# Designing a minibinder against L,D-transpeptidase

The target is L,D-transpeptidase from a Clostridia bacterium.

Target sequence: MSRVVIQLSKAQLRIEKEDGTSLVFPVGVGRPDSPTRTGTFEIIGKETGVKRSAGTRTIYISMYGKICGIFGTAQARAVGRPTTRGCIAMLNKDIEVIYDMVDVGDMVEIIP

Starting binder, a minibinder of 72 residues: DEEQDKAIMNFIFKQPKKLLAAGGDEKLLRFYATAAVNLYDESSPKVQKKIKKFFSKNKLLKKFFKEAMEAR

The predicted pose of the binder on its target:
């Protein structure tokens, strides 16, 4: 079971495998006027290839009765900075790596 | 962000269909009705119209959507 931690202050996602290895990826996080919520949230869905979207993967997360996600993007400018309305943006190549490491029911921790 | 809103909307629409076909777990139906209201409140009028139309097609979905709207 992989442990996923998103640190908002660094605009980074870290994923730790059971074997002790850890990968770090830049992510887009919520803008100051529409911040990403902190807490520990459940993955409730996974999807490959959304029609008419440049994003190759989506991971849906339940956040206090609101559904958001980690969304794949082709836009390099969308990651590593506070660019979203509160969901998480991740480069397609990067989300493709973590997509196979997580399952529905796994938790995502989001910290400041 | 409109692409993200449409993706979330479509994900939400798939879940009640599956749940109703599987016996209509009311706890989960209420969860997705709440998620739909939360999306509705942050969406364009076009998306709002689609959400309202979807939840009006079934008596139970309409009831839970109304309850979630009133509870906020």
């Amino acid at each position: 079971m992989s442990r996923v931690v998103i640190q908002l202050s660094k605009a980074q996602l870290r994923i730790e495998k059971e074997d002790g290895t850890s990968l770090v990826f830049p992510v887009g996080v919520g803008r100051p006027d529409s911040p990403t919520r902190t807490g520990t949230f459940e993955i409730i869905g996974k999807e490959t290839g959304v029609k008419r979207s440049a994003g190759t993967r989506t991971i849906y997360i339940s956040m206090y009765g609101k559904i958001c996600g980690i969304f794949g993007t082709a836009q390099a400018r969308a990651v590593g900075r506070p660019t979203t309305r509160g969901c998480i943006a991740m480069l397609n190549k990067d989300i493709e790596v973590i997509y196979d490491m997580v399952d529905v029911g796994d938790m995502v921790e989001i910290i400041p | 962000d409109e692409e993200q809103d449409k993706a979330i909307m479509n994900f939400i629409f798939k879940q009640p269909k599956k749940l109703l076909a599987a016996g209509g777990d009311e706890k989960l139906l209420r969860f997705y009705a709440t998620a739909a209201v939360n999306l509705y409140d942050e969406s364009s009028p076009k998306v709002q119209k689609k959400i309202k139309k979807f939840f009006s097609k079934n008596k139970l979905l309409k009831k839970f959507f109304k309850e979630a709207m009133e509870a906020r």

Every structure and binding outcome described here was computed by a structure prediction model, not measured in a laboratory.

## p.Gln4His, p.Lys46Ser and p.Lys50Glu

The starting design was the first current lead, and this variant changed it at three places. Gln4, on the binder's first helix, lay against the target's Phe71. Lys46 and Lys50, both on the third helix, had no lasting contact with the target. The mutations put an aromatic, polar histidine at 4, a small neutral serine at 46 and a negatively charged glutamate at 50.

Predicted binding was improved, and all three mutations were carried into the new lead. His4 still rested on Phe71, while Ser46 and Glu50 remained clear of the target. Elsewhere, the binder's Glu3 gained a hydrogen bond to the target's Ser53, and its Phe31 now reached Ile67. These new contacts may have contributed, but the mutations arrived together, so none can be given the credit.

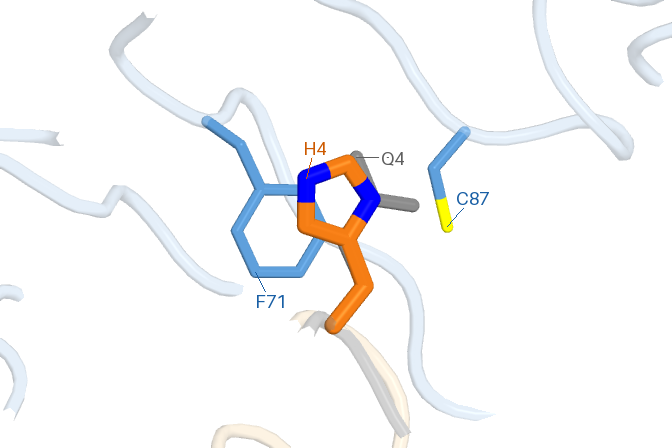
p.Gln4His near the target's Phe71 and Cys87, with the old side chain in gray, the new one in orange and the target's residues in blue. Each close-up shows one of several predicted models, with close polar atoms joined by dashes; a bond that most other predictions lack is treated as absent in the text.

## p.Asp25Asn

Asp25 sat in a binder loop, away from the target. Replacing it with asparagine removed a negative charge while keeping a side chain of similar size.

The predicted effect was neutral, and the current lead stayed as it was. Asn25 made no steady contact either, which fits a position that seems to play little direct part in the interface.

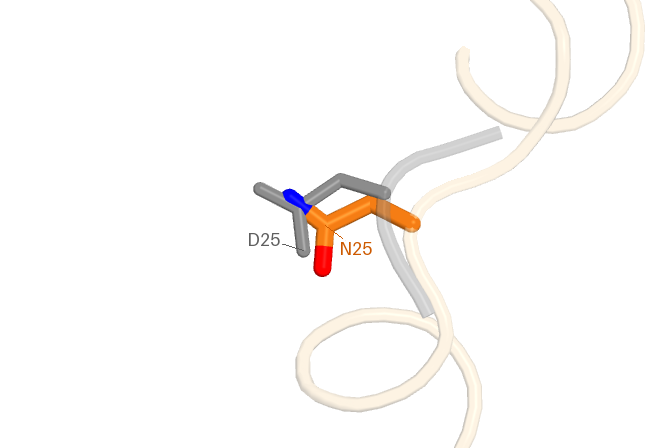
p.Asp25Asn in its binder loop, with no target residue close enough to be drawn.

## p.Phe11Gln

Phe11, on the first helix, lay against four target residues: Ile44, Gly45, Tyr60 and Ile67. Glutamine is also a fairly long side chain, but it is polar and has no aromatic ring.

The modelled interface deteriorated sharply, and the mutation was dropped. Gln11 kept only Tyr60. The damage extended to neighboring contacts: the binder lost the hydrogen bond from Glu3 to Ser53, the one from the backbone of Ala7 to Tyr60, and the salt bridge between its Glu42 and the target's Lys66. Glu3 shifted onto Arg52, and Ala7 now touched Tyr60 through packing. A likely reason is that a polar side chain is a poor substitute for an aromatic one on a largely hydrophobic surface.

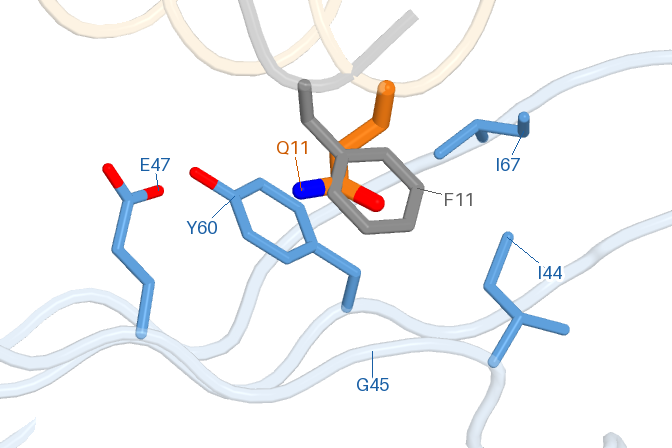
p.Phe11Gln beside the target's Ile44, Gly45, Glu47, Tyr60 and Ile67.

## p.Ala35Val

Ala35, on the second helix, made a small hydrophobic contact with the target's Ile67. Valine is hydrophobic too, but bulkier.

This mutation was computed to be unfavorable, and the lead kept its alanine. Val35 actually touched more of the target, reaching Gly65 and Lys66 as well as Ile67. Meanwhile, the binder's Ile12 and Phe31 both lost their contact with Ile67. The added bulk probably crowded a spot that these neighbors shared.

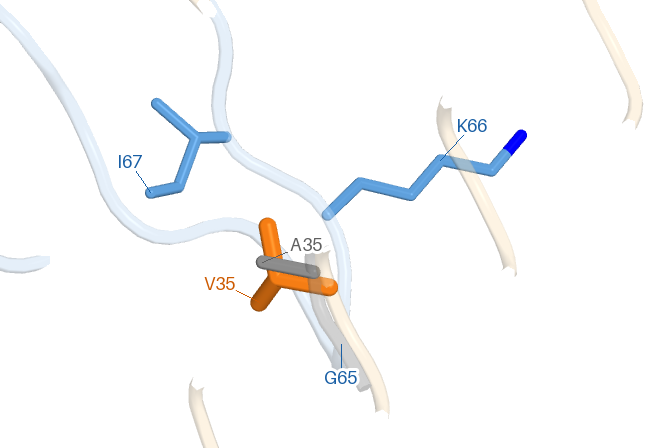
p.Ala35Val beside the target's Gly65, Lys66 and Ile67.

## p.His4Gln

This variant returned position 4 to the glutamine of the starting design, leaving Ser46 and Glu50 in place. His4 had been resting on the target's Phe71.

Predicted binding was unchanged, so the lead retained His4. Gln4 packed against Phe71 just as the histidine had. Either side chain appeared to serve here, which suggests that p.Gln4His was not, by itself, the source of the earlier gain.

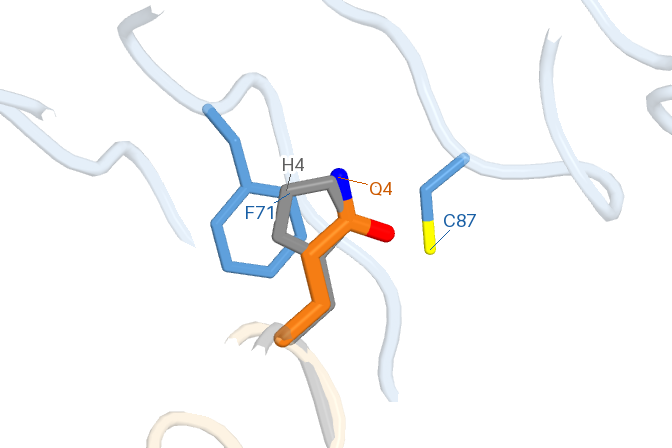
p.His4Gln near the target's Phe71 and Cys87.

## p.Lys6Gly, p.Phe31Leu and p.Asn58His

Three mutations were combined again. Lys6, on the first helix, and Asn58, in a loop, had no steady target contact. Phe31, on the second helix, packed against the target's Ile44 and Ile67. Leucine at 31 would remain hydrophobic but lose the aromatic ring.

The modelled interface was worse than the lead's, and none of the three was kept. Leu31 made only glancing contact with the target's Glu42, Ile44 and Ser62, and the binder's Tyr32 came away from Ile67. Asp1 gained contacts with Thr84 and Arg85, including a hydrogen bond to the backbone of Arg85, without rescuing the result. Weaker packing at 31 may have hurt, but glycine also tends to loosen helices, and this variant cannot separate the two.

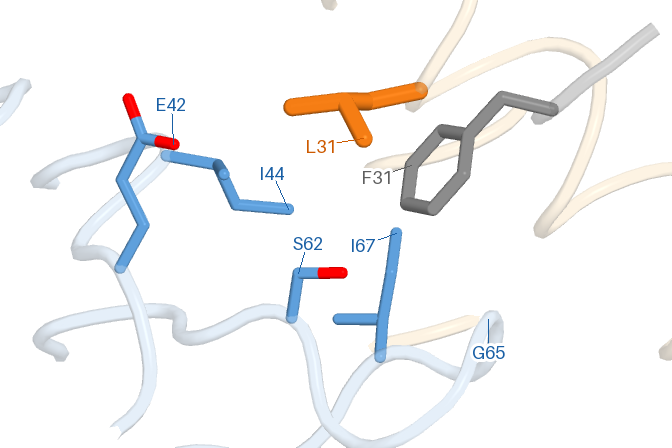
p.Phe31Leu near the target's Glu42, Ile44, Ser62, Gly65 and Ile67.

## p.Lys6Val

Here position 6 was changed alone. Lys6 had no steady partner on the target, and valine replaced its positive charge with a short hydrophobic side chain.

The predicted effect was neither positive nor negative, and Lys6 stayed in the lead. Val6 only grazed the target's Arg52. The lysine's charge therefore seemed dispensable, though this says nothing about the flexibility that glycine would bring.

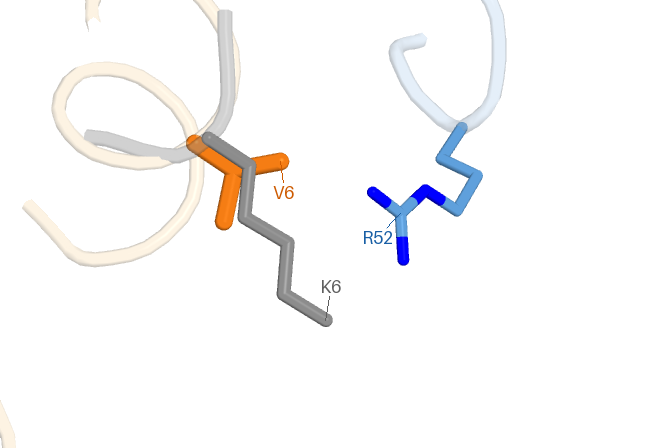
p.Lys6Val near the target's Arg52.

## p.Ala7Ile

Ala7, on the first helix, contributed through its backbone, which hydrogen-bonded to the target's Tyr60. Isoleucine offered a much larger hydrophobic side chain at the same place.

The modelled interface neither improved nor deteriorated, and alanine was retained. Ile7 packed against Val50, Tyr60 and Phe71, but the backbone hydrogen bond was no longer seen. The new hydrophobic contact may have offset that loss.

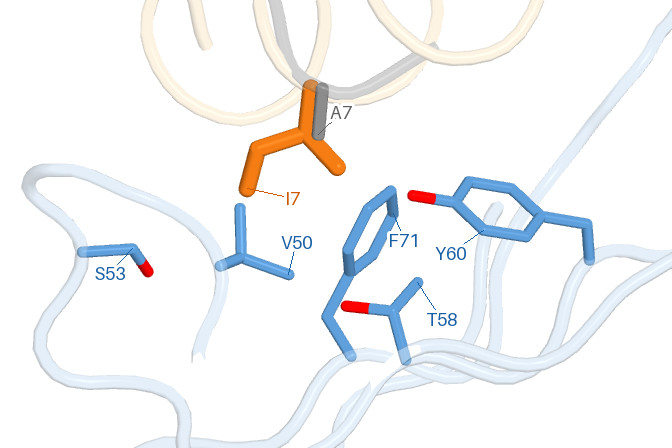
p.Ala7Ile beside the target's Val50, Ser53, Thr58, Tyr60 and Phe71.

## p.Pro16Ala

Pro16 belonged to the first helix but had no steady contact with the target. Alanine is smaller and lacks proline's rigid ring.

The mutation was computed to be favorable, and Ala16 became part of the new lead. It made no target contact either, so the interface does not explain the gain. One possible reason lies within the binder: alanine suits a helix well, whereas proline tends to disrupt one.

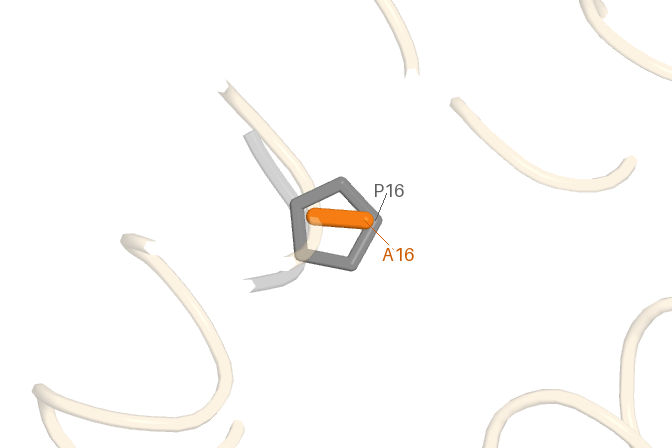
p.Pro16Ala on the binder's first helix, with no target residue close enough to be drawn.

## p.Glu3Ile

Glu3, near the start of the first helix, hydrogen-bonded to the target's Ser53. Isoleucine cannot make that bond through its side chain, and it also removes a negative charge.

Predicted binding was about the same, and the lead kept Glu3. Ile3 found no steady contact to replace the lost hydrogen bond. That bond, then, seemed to add little to the predicted outcome.

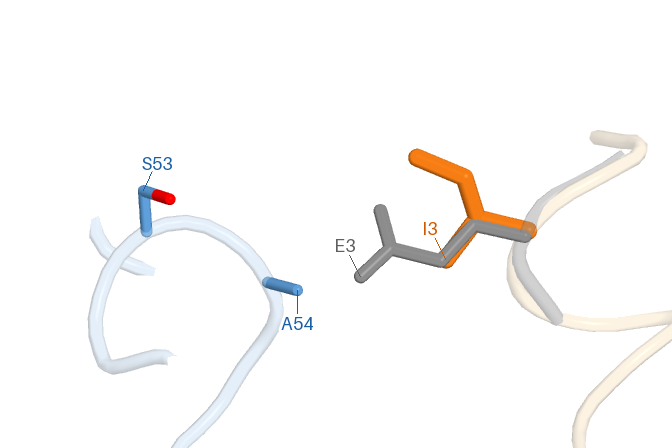
p.Glu3Ile near the target's Ser53 and Ala54.

## p.Ala35Leu

Position 35 was tested again, with the alanine still lying on the target's Ile67. Leucine is hydrophobic and larger than both alanine and valine.

The predicted effect was strongly negative, and Ala35 remained in the lead. Like valine, Leu35 reached Gly65, Lys66 and Ile67. In exchange, Phe31 lost both Ile44 and Ile67, and Tyr32 lost Ile67. Two bulkier hydrophobic side chains had now failed to help, which points to limited room rather than a lack of hydrophobicity.

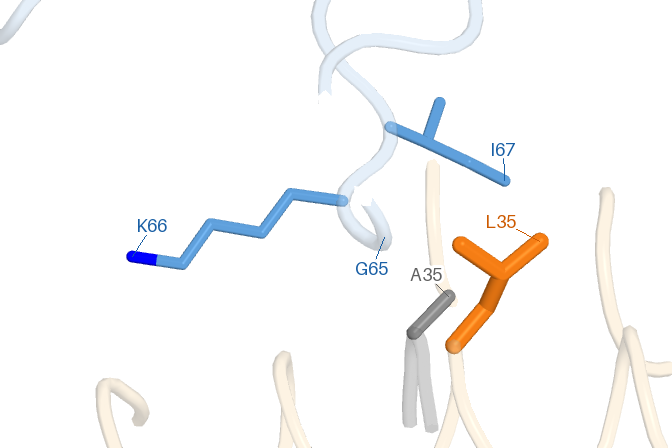
p.Ala35Leu beside the target's Gly65, Lys66 and Ile67.

## p.Phe31Asn

This variant changed Phe31 alone, while it was packed against the target's Ile44 and Ile67. Asparagine is smaller and polar, with no aromatic ring.

Predicted binding was essentially unchanged, and phenylalanine stayed. Asn31 had no steady target contact at all. Losing the contacts of Phe31 was thus tolerated here, so that loss alone is not a sufficient explanation for the poorer result of the earlier combination containing p.Phe31Leu.

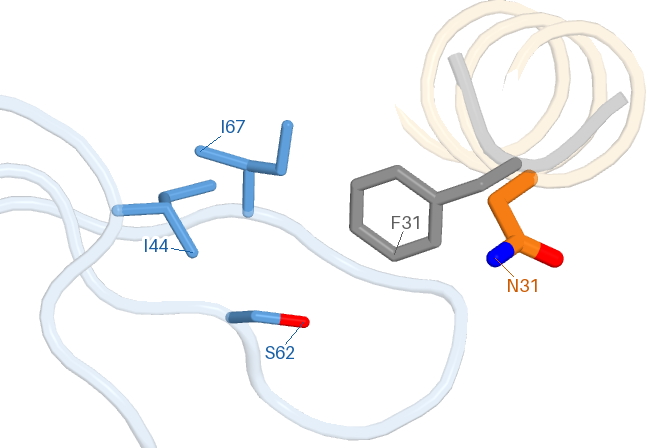
p.Phe31Asn near the target's Ile44, Ser62 and Ile67.

## p.Tyr32His

Tyr32, on the second helix, packed against the target's Ile67. Histidine kept an aromatic ring, but a smaller and more polar one.

The modelled interface held its level without improving, and the lead retained Tyr32. His32 touched Ile67 only lightly. The binder also lost the hydrogen bond from Glu3 to Ser53 and the contact of Phe31 with Ile44, while Thr34 gained one with Gly65. These modest shifts did not add up to a predicted change.

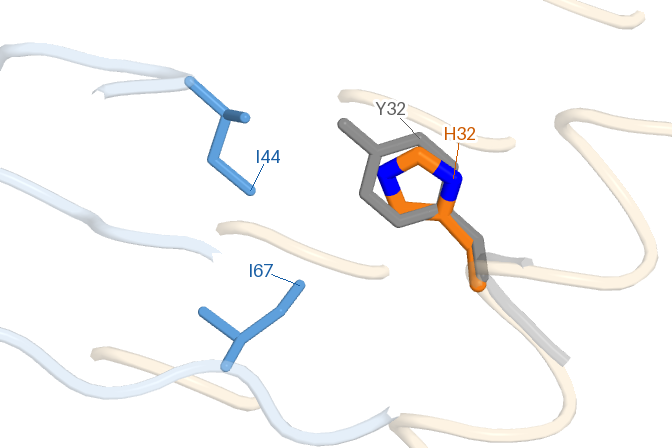
p.Tyr32His near the target's Ile44 and Ile67.

## p.His4Phe, p.Phe31Leu and p.Lys49Glu

His4 rested on the target's Phe71, and Phe31 on Ile44 and Ile67. Lys49, on the third helix, had no steady target contact. The mutations made position 4 more hydrophobic, removed the ring at 31 and reversed the charge at 49.

Predicted binding was reduced, and all three were set aside. Phe4 still packed against Phe71, Leu31 lost its steady contacts, and Glu49 stayed away from the target. Leucine at 31 had now appeared in two poorer variants, but never alone, so its own effect remained uncertain.

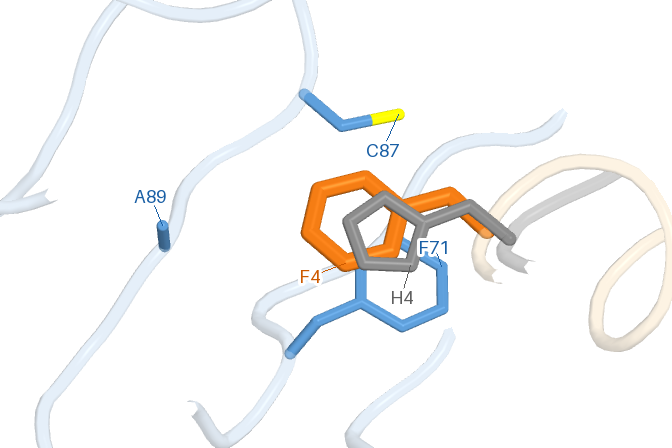
p.His4Phe near the target's Phe71, Cys87 and Ala89.

## p.Ala7Leu, p.Phe11Ser and p.Glu42Tyr

All three positions touched the target. The backbone of Ala7 hydrogen-bonded to Tyr60, and Phe11 packed against Ile44, Gly45, Tyr60 and Ile67. Glu42, on the second helix, formed a salt bridge with Lys66 and a backbone hydrogen bond to Arg85. The replacements were a larger hydrophobe, a small polar residue and an uncharged aromatic.

The combination was computed to be highly unfavorable and was not adopted. The model gave no reliable placement for the binder, so new contacts cannot be read. Loss of the large aromatic side chain at 11 is a plausible contributor, but the three effects cannot be separated.

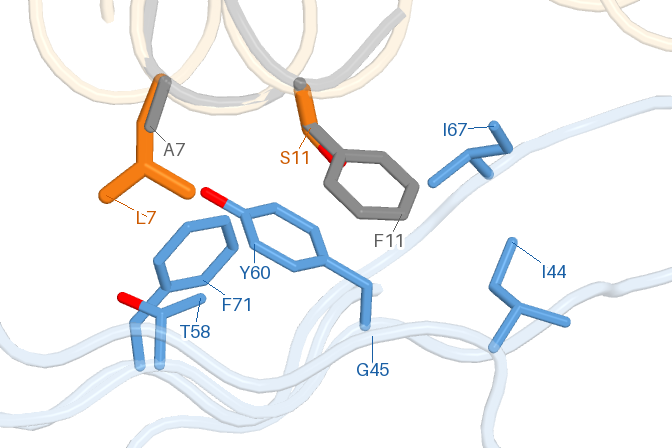
p.Phe11Ser and p.Ala7Leu, laid onto the earlier design's pose, beside the target's Ile44, Gly45, Thr58, Tyr60, Ile67 and Phe71.

## p.His4Gln, with Ala16 in place

The change from histidine to glutamine was repeated, this time in the lead that carried Ala16. His4 was again packed against the target's Phe71.

The predicted effect was once more neutral, and His4 stayed. Gln4 kept the contact with Phe71. The binder's Lys6 now lay near the target's Arg52, a pairing of like charges that is usually unhelpful, yet no clear penalty appeared.

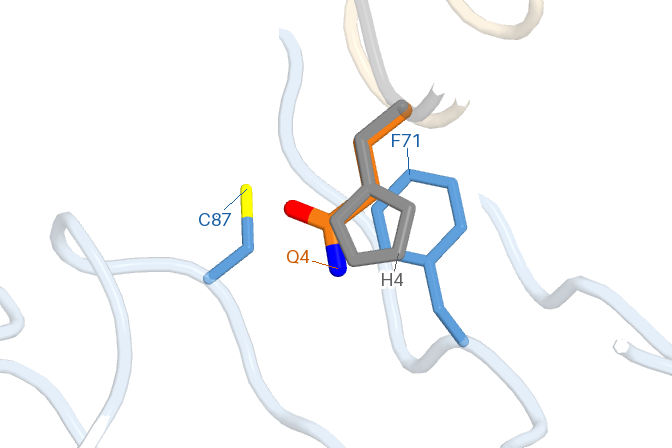
p.His4Gln near the target's Phe71 and Cys87, in the design carrying Ala16.

## p.Phe11Lys, p.Ala35Arg and p.Glu42Asp

Phe11 and Ala35 made hydrophobic contacts, the first with Ile44, Gly45, Tyr60 and Ile67, the second with Ile67 alone. Glu42 paired with Lys66 and also hydrogen-bonded to Arg85 through its backbone. The mutations introduced long, positively charged side chains at 11 and 35, and shortened the acid at 42.

The modelled interface deteriorated greatly, and the lead was left intact. No dependable binding arrangement emerged, so individual contacts cannot be compared. Placing charge on a hydrophobic surface is a likely problem, although the share of each mutation is unknown.

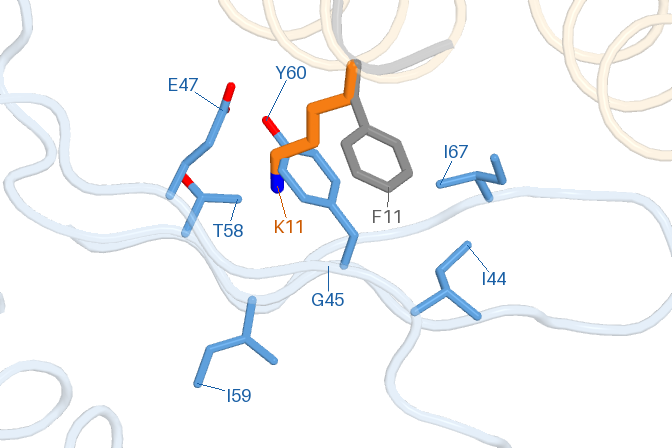
p.Phe11Lys, laid onto the earlier design's pose, beside the target's Ile44, Gly45, Glu47, Thr58, Ile59, Tyr60 and Ile67.

## p.Phe11Ile

Phe11 still packed against the target's Ile44, Gly45, Tyr60 and Ile67. Isoleucine kept the hydrophobic character but was smaller and not aromatic.

Predicted binding was much reduced, and Phe11 remained. Ile11 held on to Tyr60 alone. The hydrogen bonds from Glu3 to Ser53 and from the backbone of Ala7 to Tyr60 disappeared, as did the salt bridge between Lys14 and the target's Glu47. Hydrophobicity alone was evidently not enough in the model; the size and aromatic ring of phenylalanine probably mattered too.

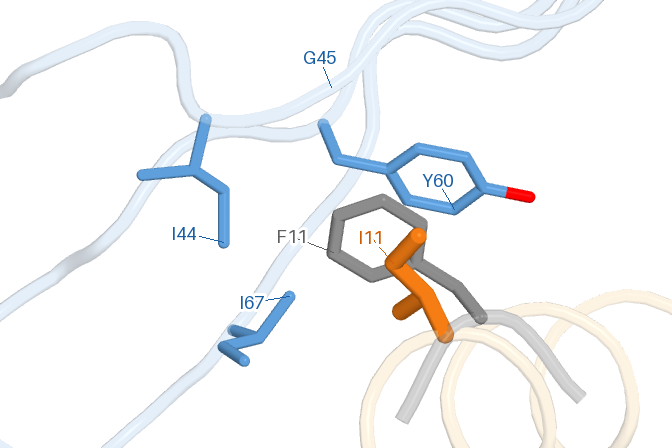
p.Phe11Ile beside the target's Ile44, Gly45, Tyr60 and Ile67.

## The final design

The best design overall was the lead carrying p.Gln4His, p.Pro16Ala, p.Lys46Ser and p.Lys50Glu. Its predicted binding was far better than that of the starting design.

Final binder: DEEHDKAIMNFIFKQAKKLLAAGGDEKLLRFYATAAVNLYDESSPSVQKEIKKFFSKNKLLKKFFKEAMEAR

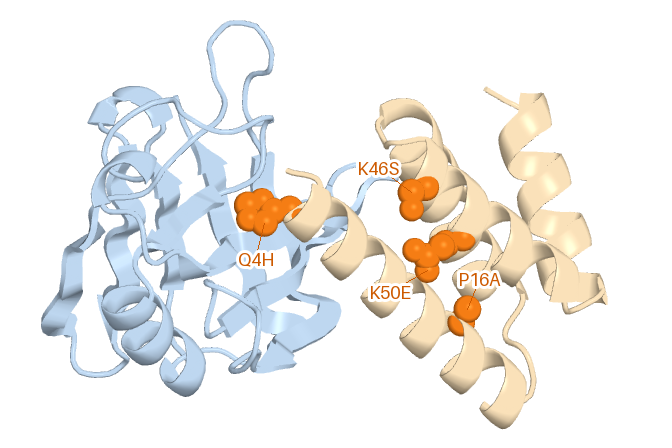
The whole final complex, with the target in pale blue, the binder in pale orange and the side chains that differ from the start as orange spheres.

## What this target wants from a binder

The predictions favor a large aromatic side chain at position 11, where phenylalanine met the target's Ile44, Gly45, Tyr60 and Ile67. Glutamine and isoleucine each did much worse alone. Serine and lysine appeared only in poor combinations, which agree with this without proving it.

Position 35 called for something small. Alanine fitted against Ile67, whereas valine was worse and leucine far worse, despite touching more of the target. Extra contact is a poor bargain when it displaces neighboring side chains.

Other positions were more forgiving. Histidine and glutamine were equivalent at 4, and single changes at 3, 6, 7 and 32 made little predicted difference. At 31, asparagine was tolerated, while leucine remains in doubt because it was tested only in combinations.

Around this core, the final model paired the binder's Asp5 with Arg85, Lys14 with Glu47, and Glu42 with Lys66. It also placed Ile8 against Ile67 and Phe71, Ile12 against Ile67, and the side chain of Asn38 on the backbone of Gly65. Keeping these complementary charges and hydrophobic contacts is sensible, but no variant tested them in isolation.

Finally, residues away from the interface can matter. Alanine at 16 improved the prediction without touching the target, perhaps by suiting the helix. The serine at 46 and glutamate at 50 came with an improvement too, but their separate effects are unknown. The predictions therefore favor protecting Phe11 and Ala35 first, avoiding polarity or lost aromatic bulk at 11 and added bulk at 35, and looking for further gains in the binder's own framework.